Nanobody design against high molecular weight rubredoxin

The target is high molecular weight rubredoxin from the Terrabacteria group, possibly a single domain of it.

Target sequence: MDLEAKKKVLRSFTYGLYILTAQDGEEVAAGTVNWVTQASFQPPLIALGVKAESRLHALIERTGKLCLMTLAHDQKGIAQDFFKPTTREGDRLNGHPFAPSPTFGLPLLTELPYWLEAEVRHLYKGGDHSLVVAQVVEAGVRYEARPLVMWDTGWFYGG

Starting nanobody (numbered sequentially, like the target): EVQLQESGGGLVQAGGSLRLSCAASGRTDSINDMGWFRQAPGKEREFVAEIYFSDDSTYYADSVKGRFTISRDNAKNTVYLQMNSLKPEDTAVYYCAAAMGGTRIFAYWGQGTQVTVSS

This is the structural model for those sequences.
Amino acid sequence: MDLEAKKKVLRSFTYGLYILTAQDGEEVAAGTVNWVTQASFQPPLIALGVKAESRLHALIERTGKLCLMTLAHDQKGIAQDFFKPTTREGDRLNGHPFAPSPTFGLPLLTELPYWLEAEVRHLYKGGDHSLVVAQVVEAGVRYEARPLVMWDTGWFYGG
Amino acid sequence: EVQLQESGGGLVQAGGSLRLSCAASGRTDSINDMGWFRQAPGKEREFVAEIYFSDDSTYYADSVKGRFTISRDNAKNTVYLQMNSLKPEDTAVYYCAAAMGGTRIFAYWGQGTQVTVSS
Repeated sequence: MDLEAKKKVLRSFTYGLYILTAQDGEEVAAGTVNWVTQASFQPPLIALGVKAESRLHALIERTGKLCLMTLAHDQKGIAQDFFKPTTREGDRLNGHPFAPSPTFGLPLLTELPYWLEAEVRHLYKGGDHSLVVAQVVEAGVRYEARPLVMWDTGWFYGG
Repeated sequence: EVQLQESGGGLVQAGGSLRLSCAASGRTDSINDMGWFRQAPGKEREFVAEIYFSDDSTYYADSVKGRFTISRDNAKNTVYLQMNSLKPEDTAVYYCAAAMGGTRIFAYWGQGTQVTVSS
């Protein structure tokens, strides 16, 4: 396989940026993800890649529940803060305020414009990320915003 | 916060060698890979080499294969780029970058170090 061509092709995809959260009791995890897509109208499914060796993966696999939030175009700094390990101090994760989501009580970052809660329907462990297929069970709009797009960040996606 | 500092750039004759170093400091425990990138005047930044921290797997751009070697010190958060058989086309600012949080997103960048290869 031509590795330069593969990287160019995978970098040609359009990626959004999102914050993924999960929780089981006192254990909380939050992280920036970009491998996210809608996968079905009825039922309303999403699909996402989650790093197999991560706290997020462990909690999502164990509980079958996740919260996914869209970053606004001007929230690149929040995306950067959630590349770091999760630290909780009171009602803040990595310095950002959060509240429990309405259905599952998952960490919902209150600065972000769009959010959903989902239940895992399938988890495929074929690589360094698992493919998680989840059904949307609740969604909300905190405010209207243009979403953050990978191309607009100035970061390099490694393919 | 992660900070990256490059060193080792300079002026060298074609056919010569240079070794670049990149030291990572701060909150480095989530680094999953590091790489070298370069940007020549008037061109887009391009990938040069990367190393995965999980298994030390390495990847190279075709233009540098066999001439450049990326490596790291297992005990330190330092990555090296050994550049041999340098060509004038290798002239660029070389950047070190890191990806964290289980992503392939290089969001942490050094200031860059100039490499100039004279003919």

All structures and binding effects here are computational predictions, not measurements.

The first step, S30M+I105R, ranks far lower than the starting design. In the original binder, CDR1's Ser30 touches target Pro85, and CDR3's Ile105 sits against target Asn34, Phe83, Met150 and Trp155. The variant cannot be placed reliably. A charged arginine probably suits that mostly nonpolar patch poorly, though Met30 may contribute.

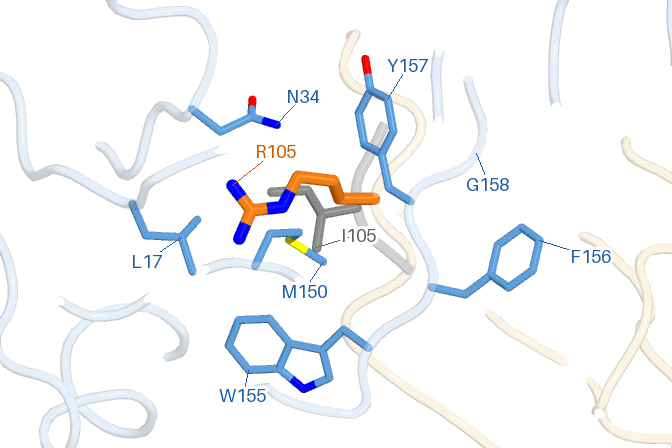
I105R near target Met150 and Trp155, overlaid on the earlier pose, with the old side chain gray, the new one orange and target residues blue. These views use one predicted model apiece and draw its polar contacts as dashes; only those that persist from model to model count as bonds in the text.

M34T+G102D+R104H ranks higher and becomes the current lead. In CDR3, Asp102 keeps glycine's backbone hydrogen bond to target His129 and adds contact with target Lys51, a natural partner for an acid. His104 retains hydrogen bonds to the backbone of target Gly158 and Gly159, loses contact with Tyr157, and removes arginine's positive charge from beside target Lys7. Binder position 34 makes no lasting contact either way. Better charge matching may explain the gain, but no substitution is isolated.

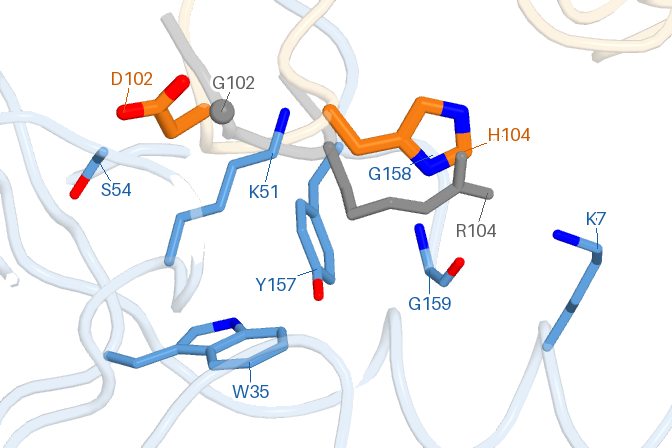
R104H and G102D with target Lys7, Lys51, Gly158 and Gly159.

E50Y+D102E is predicted to be very harmful, and its binding geometry is uncertain. Tyrosine cannot form the salt bridge that CDR2's Glu50 makes with target Lys7. Glutamate at 102 keeps the charge, but its extra length may fit less well beside target Lys51.

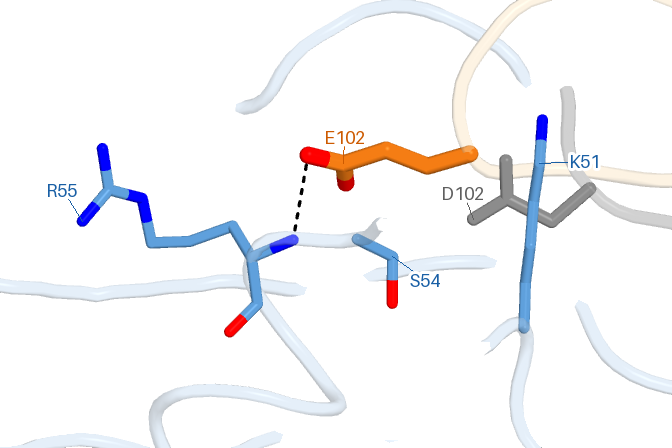
D102E beside target Lys51, Ser54 and Arg55.

Y52K+T103L is predicted to be helpful, and the current lead takes both substitutions. Binder Thr103 touches only target Phe83, whereas the larger, nonpolar leucine also reaches Thr32 and Val33. In CDR2, Lys52 gives up tyrosine's hydrogen bond to target Lys7. The binder also loses Glu50's salt bridge and the hydrogen bonds from Asp102 to target His129 and from Tyr108 to target Gln80. The added packing plausibly outweighs these losses.

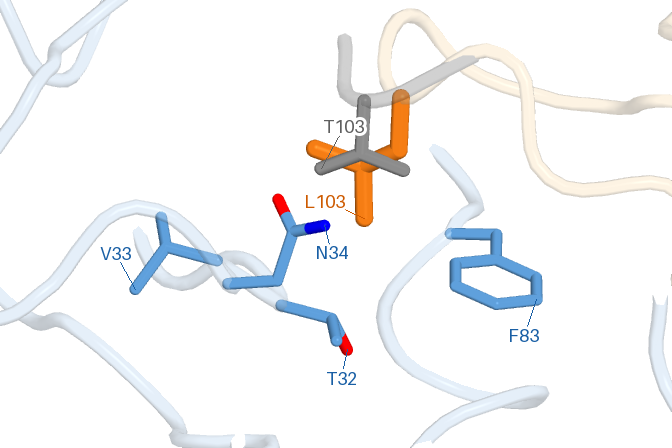
T103L among target Thr32, Val33, Asn34 and Phe83.

With I105M+Y108Q, the design ranks much lower and has no dependable pose. In the current lead, Ile105 nestles against target Phe83, Met150 and Trp155, while CDR3's Tyr108 lies against target Gln80. Both replacements are more flexible, so the loop may lose well-fitting surfaces even though position 105 stays hydrophobic.

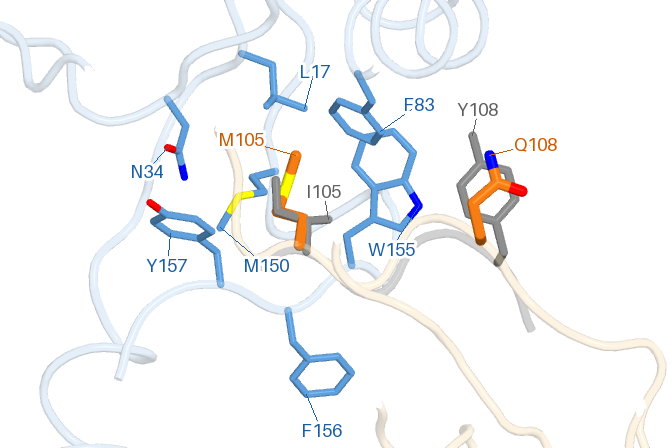
I105M and Y108Q with target Phe83, Met150 and Trp155.

E50Y+I105Y+Y108S also ranks far below the current lead. Binder Glu50 now only grazes target Lys7, so it has little contact to lose. Tyr105 brings a bulky ring and a hydroxyl to the nonpolar patch, and Ser108 removes the ring that meets target Gln80. The complex is too uncertain to apportion blame.

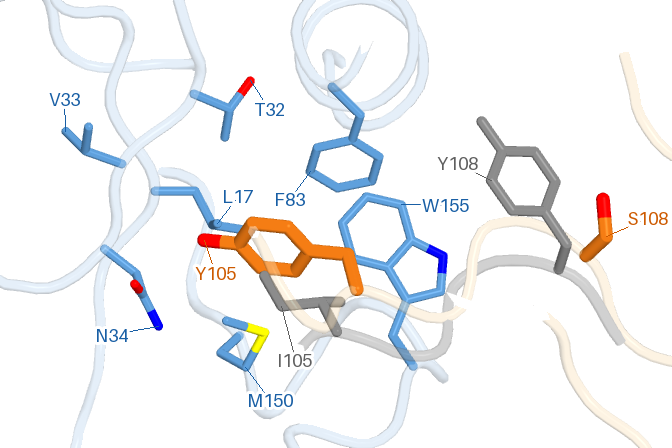
I105Y and Y108S, superimposed on the earlier pose, near target Phe83, Met150 and Trp155.

A large drop in rank follows F106Y+A107W. In the current lead's CDR3, Phe106 lies against target Phe156 and pairs with it backbone to backbone. Ala107 tucks against target Phe83 and Trp155, with its backbone hydrogen-bonded to Gln80. No reliable placement emerges for the variant. Tryptophan may simply be too big for alanine's space, although the new hydroxyl at 106 could also matter.

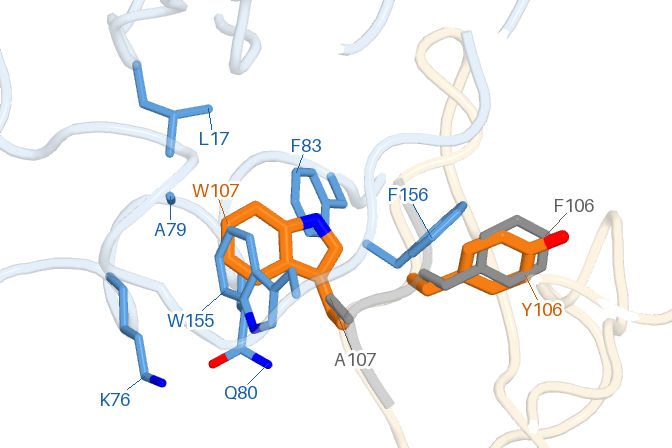
A107W and F106Y, set on the earlier pose, with target Gln80, Phe83, Trp155 and Phe156.

The prediction for H104G+A107Q is strongly harmful, again without a trustworthy pose. Glycine removes the histidine side chain from a binder residue resting on target Gly158 and may loosen the loop. Gln107 puts a longer, polar group where alanine meets the target's aromatic rings.

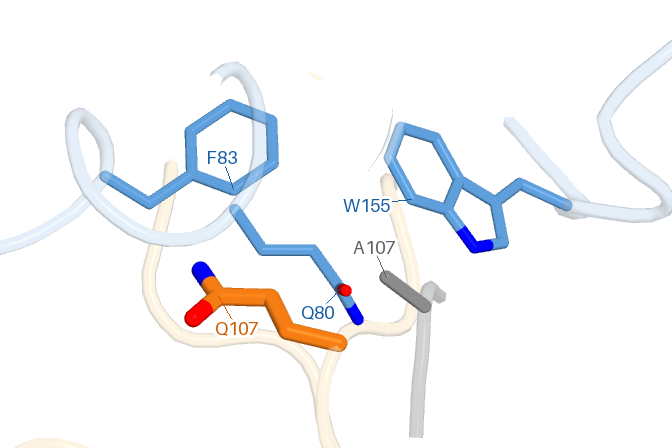
A107Q next to target Gln80, Phe83 and Trp155.

E50D+I105V ranks much lower despite its conservative chemistry. Binder Asp50 loses the faint contact with target Lys7, and Val105 still touches target Met150 and Trp155 but no longer Phe83. Binder His104 also loses its hydrogen bond to target Gly159. Valine may underfill the patch, and new contacts from binder Leu103 and Tyr108 apparently do not compensate.

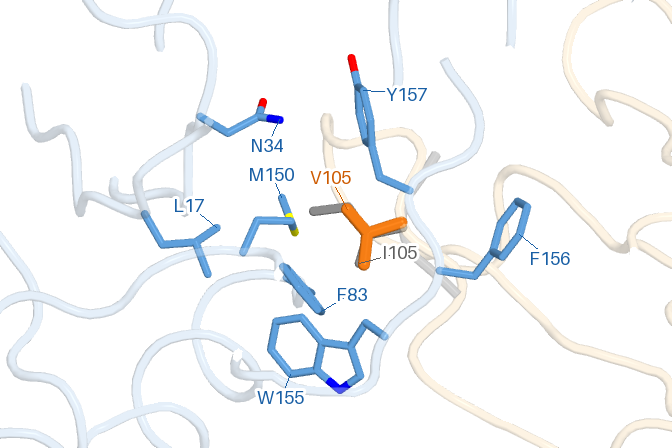
I105V with target Phe83, Met150 and Trp155.

I105F+A107M is likewise predicted to be very harmful. Binder Phe105 keeps isoleucine's partners and adds target Leu17 and Tyr157, while Met107 still touches target Phe83 and Trp155 but loses the backbone bond to Gln80. Binder Tyr59 and His104 lose hydrogen bonds too. Glu50 regains its salt bridge to target Lys7, but binder Lys52 now sits near that same positive charge. The extra bulk may displace the loop, so wider contact need not mean better fit.

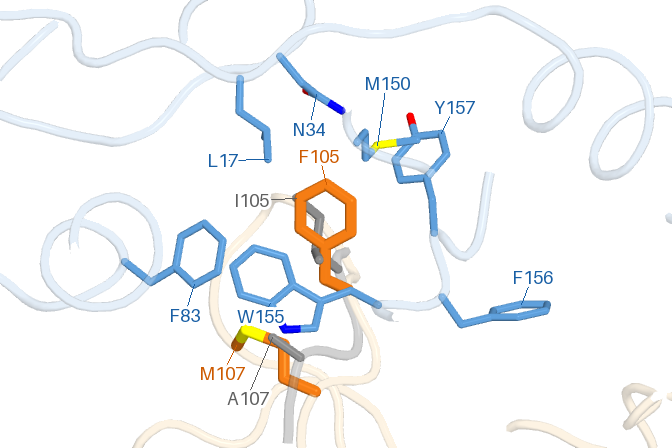
I105F and A107M with target Leu17, Phe83, Trp155 and Tyr157.

D102Y+L103S falls far down the ranking. Binder Tyr102 reaches target Gly31, Ser54 and Leu56 and restores the backbone bond to His129, but forfeits the salt bridge that aspartate makes with Lys51 in the current lead. Ser103 only brushes target Thr32, Asn34 and Phe83, without leucine's close packing. Either loss could account for the drop.

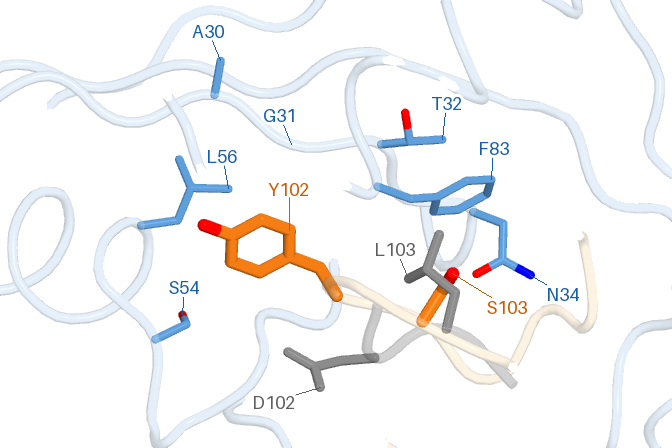
D102Y and L103S with target Gly31, Thr32, Ser54, Leu56 and Phe83.

G101I+I105G ranks far lower, with its position on the target unresolved. Glycine at 105 removes the side chain that meets target Phe83, Met150 and Trp155. Isoleucine at 101 adds a branched group where CDR3's glycine just skims target Phe83, which could restrict the loop's shape.

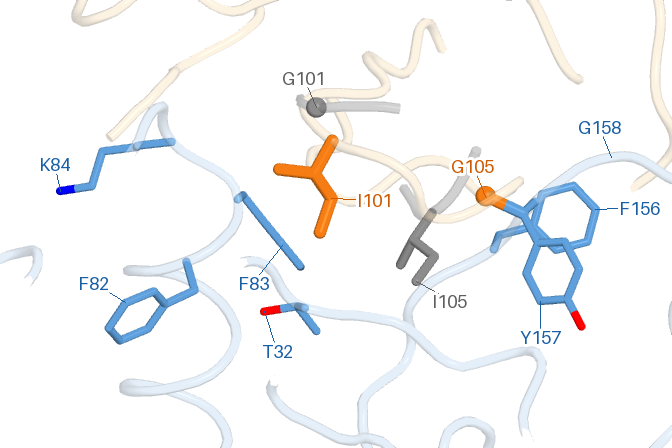
I105G and G101I near target Phe82, Phe83 and Phe156.

N32D+L103Y ranks higher and is carried forward as the current lead. Binder Tyr103 trades leucine's contacts with target Thr32 and Phe83 for Asn34, Trp35, Gly49 and His129, keeps Val33, and hydrogen-bonds to the Gly49 backbone. A ring with a polar tip seems suited to this mixed surface. Binder Asp102 swaps its salt bridge for the backbone bond to target His129, while binder Arg45 and Tyr108 gain bonds to the backbone of target Trp155 and Gln80. CDR1 position 32 has no stable contact before or after, though an indirect effect is possible.

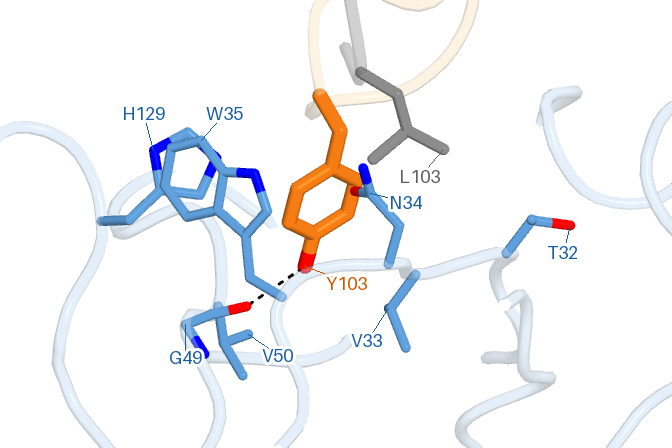
L103Y among target Val33, Asn34, Trp35, Gly49 and His129.

For E50D+G101Y, the predicted effect is very harmful. Binder Tyr101 makes fuller contact with target Phe83 than glycine does, but Asp50 no longer reaches target Lys7 and framework Arg45 loses its bond to target Trp155. These modest changes do not clearly explain so large a fall.

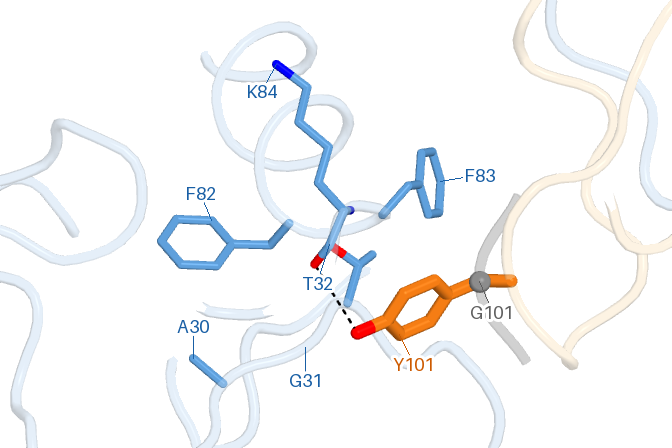
G101Y beside target Phe82, Phe83 and Lys84.

Y59F+Y103T is predicted to be harmless, ranking about level, and the current lead stays. CDR2's Phe59 keeps contact with target Leu3 and Lys7 and adds Glu4. Binder Thr103 gives up tyrosine's network and touches only target Phe83. Meanwhile, binder Asp102 exchanges its His129 bond for the salt bridge to target Lys51, and binder Phe47 and Ile105 reach target Phe156 and Tyr157, respectively. These gains may offset the loss, so tyrosine at 103 appears dispensable in this combination.

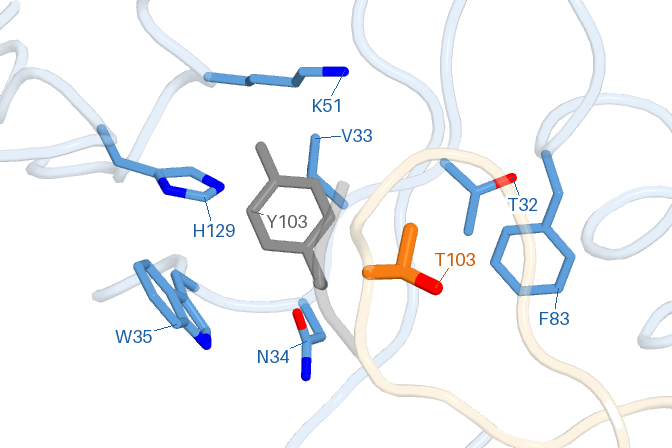
Y103T with target Val33, Trp35, Phe83 and His129.

D102K+F106W ranks much lower and yields no credible pose. Binder Lys102 would put a positive charge beside target Lys51, and Trp106 enlarges the ring lying against target Phe156. Repulsion, crowding or both may be responsible.

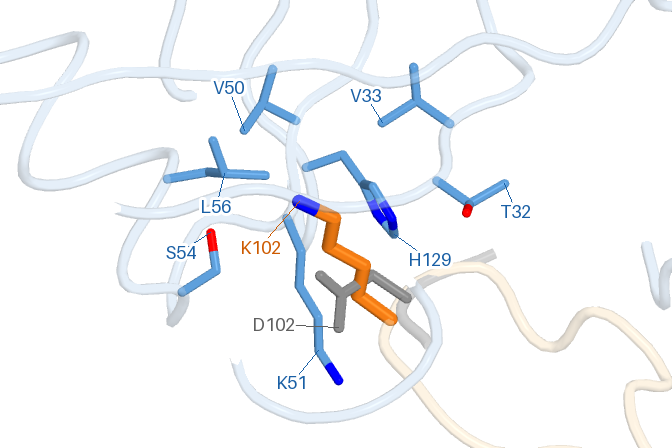
D102K near target Lys51, Ser54 and His129.

The best design overall carries N32D+M34T+Y52K+G102D+T103Y+R104H relative to the start. It ranks far higher than the starting nanobody, and its interface is predicted with confidence.

Final sequence: EVQLQESGGGLVQAGGSLRLSCAASGRTDSIDDTGWFRQAPGKEREFVAEIKFSDDSTYYADSVKGRFTISRDNAKNTVYLQMNSLKPEDTAVYYCAAAMGDYHIFAYWGQGTQVTVSS

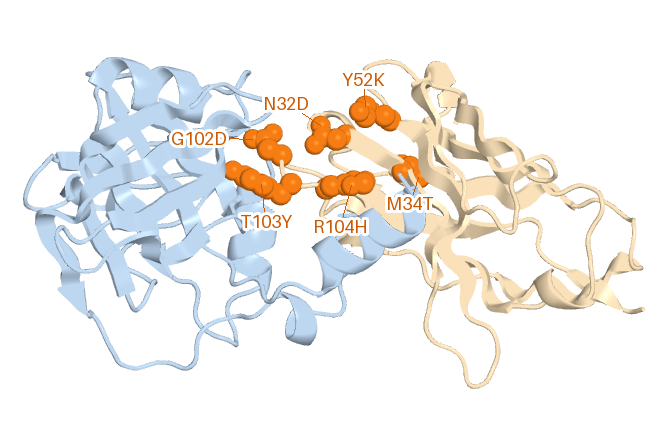
The whole final complex, with the target pale blue, the binder pale orange and side chains that differ from the start as orange spheres.

The predictions favor a binder whose CDR3 fits closely against the target's Phe83, Met150, Trp155 and Phe156. That means keeping medium-sized, branched Ile105, aromatic Phe106 and small Ala107, flanked by Gly101 and Tyr108. Framework Phe37 and Trp109 add contact with target Phe156. Toward the edges, the predictions favor a short acid at binder position 102 near target Lys51, and histidine at 104, which keeps the bonds to target Gly158 and Gly159 without arginine's charge near Lys7. Position 103 is more tolerant: the best design has tyrosine, but leucine and threonine also appear in well-ranked variants.

The changes to avoid are resizing or charging binder position 105, enlarging 101, 106 or 107, shrinking 108, and replacing Asp102 or Glu50. Every variant with such a change ranks far lower, but each carries several substitutions, so these preferences remain inferences.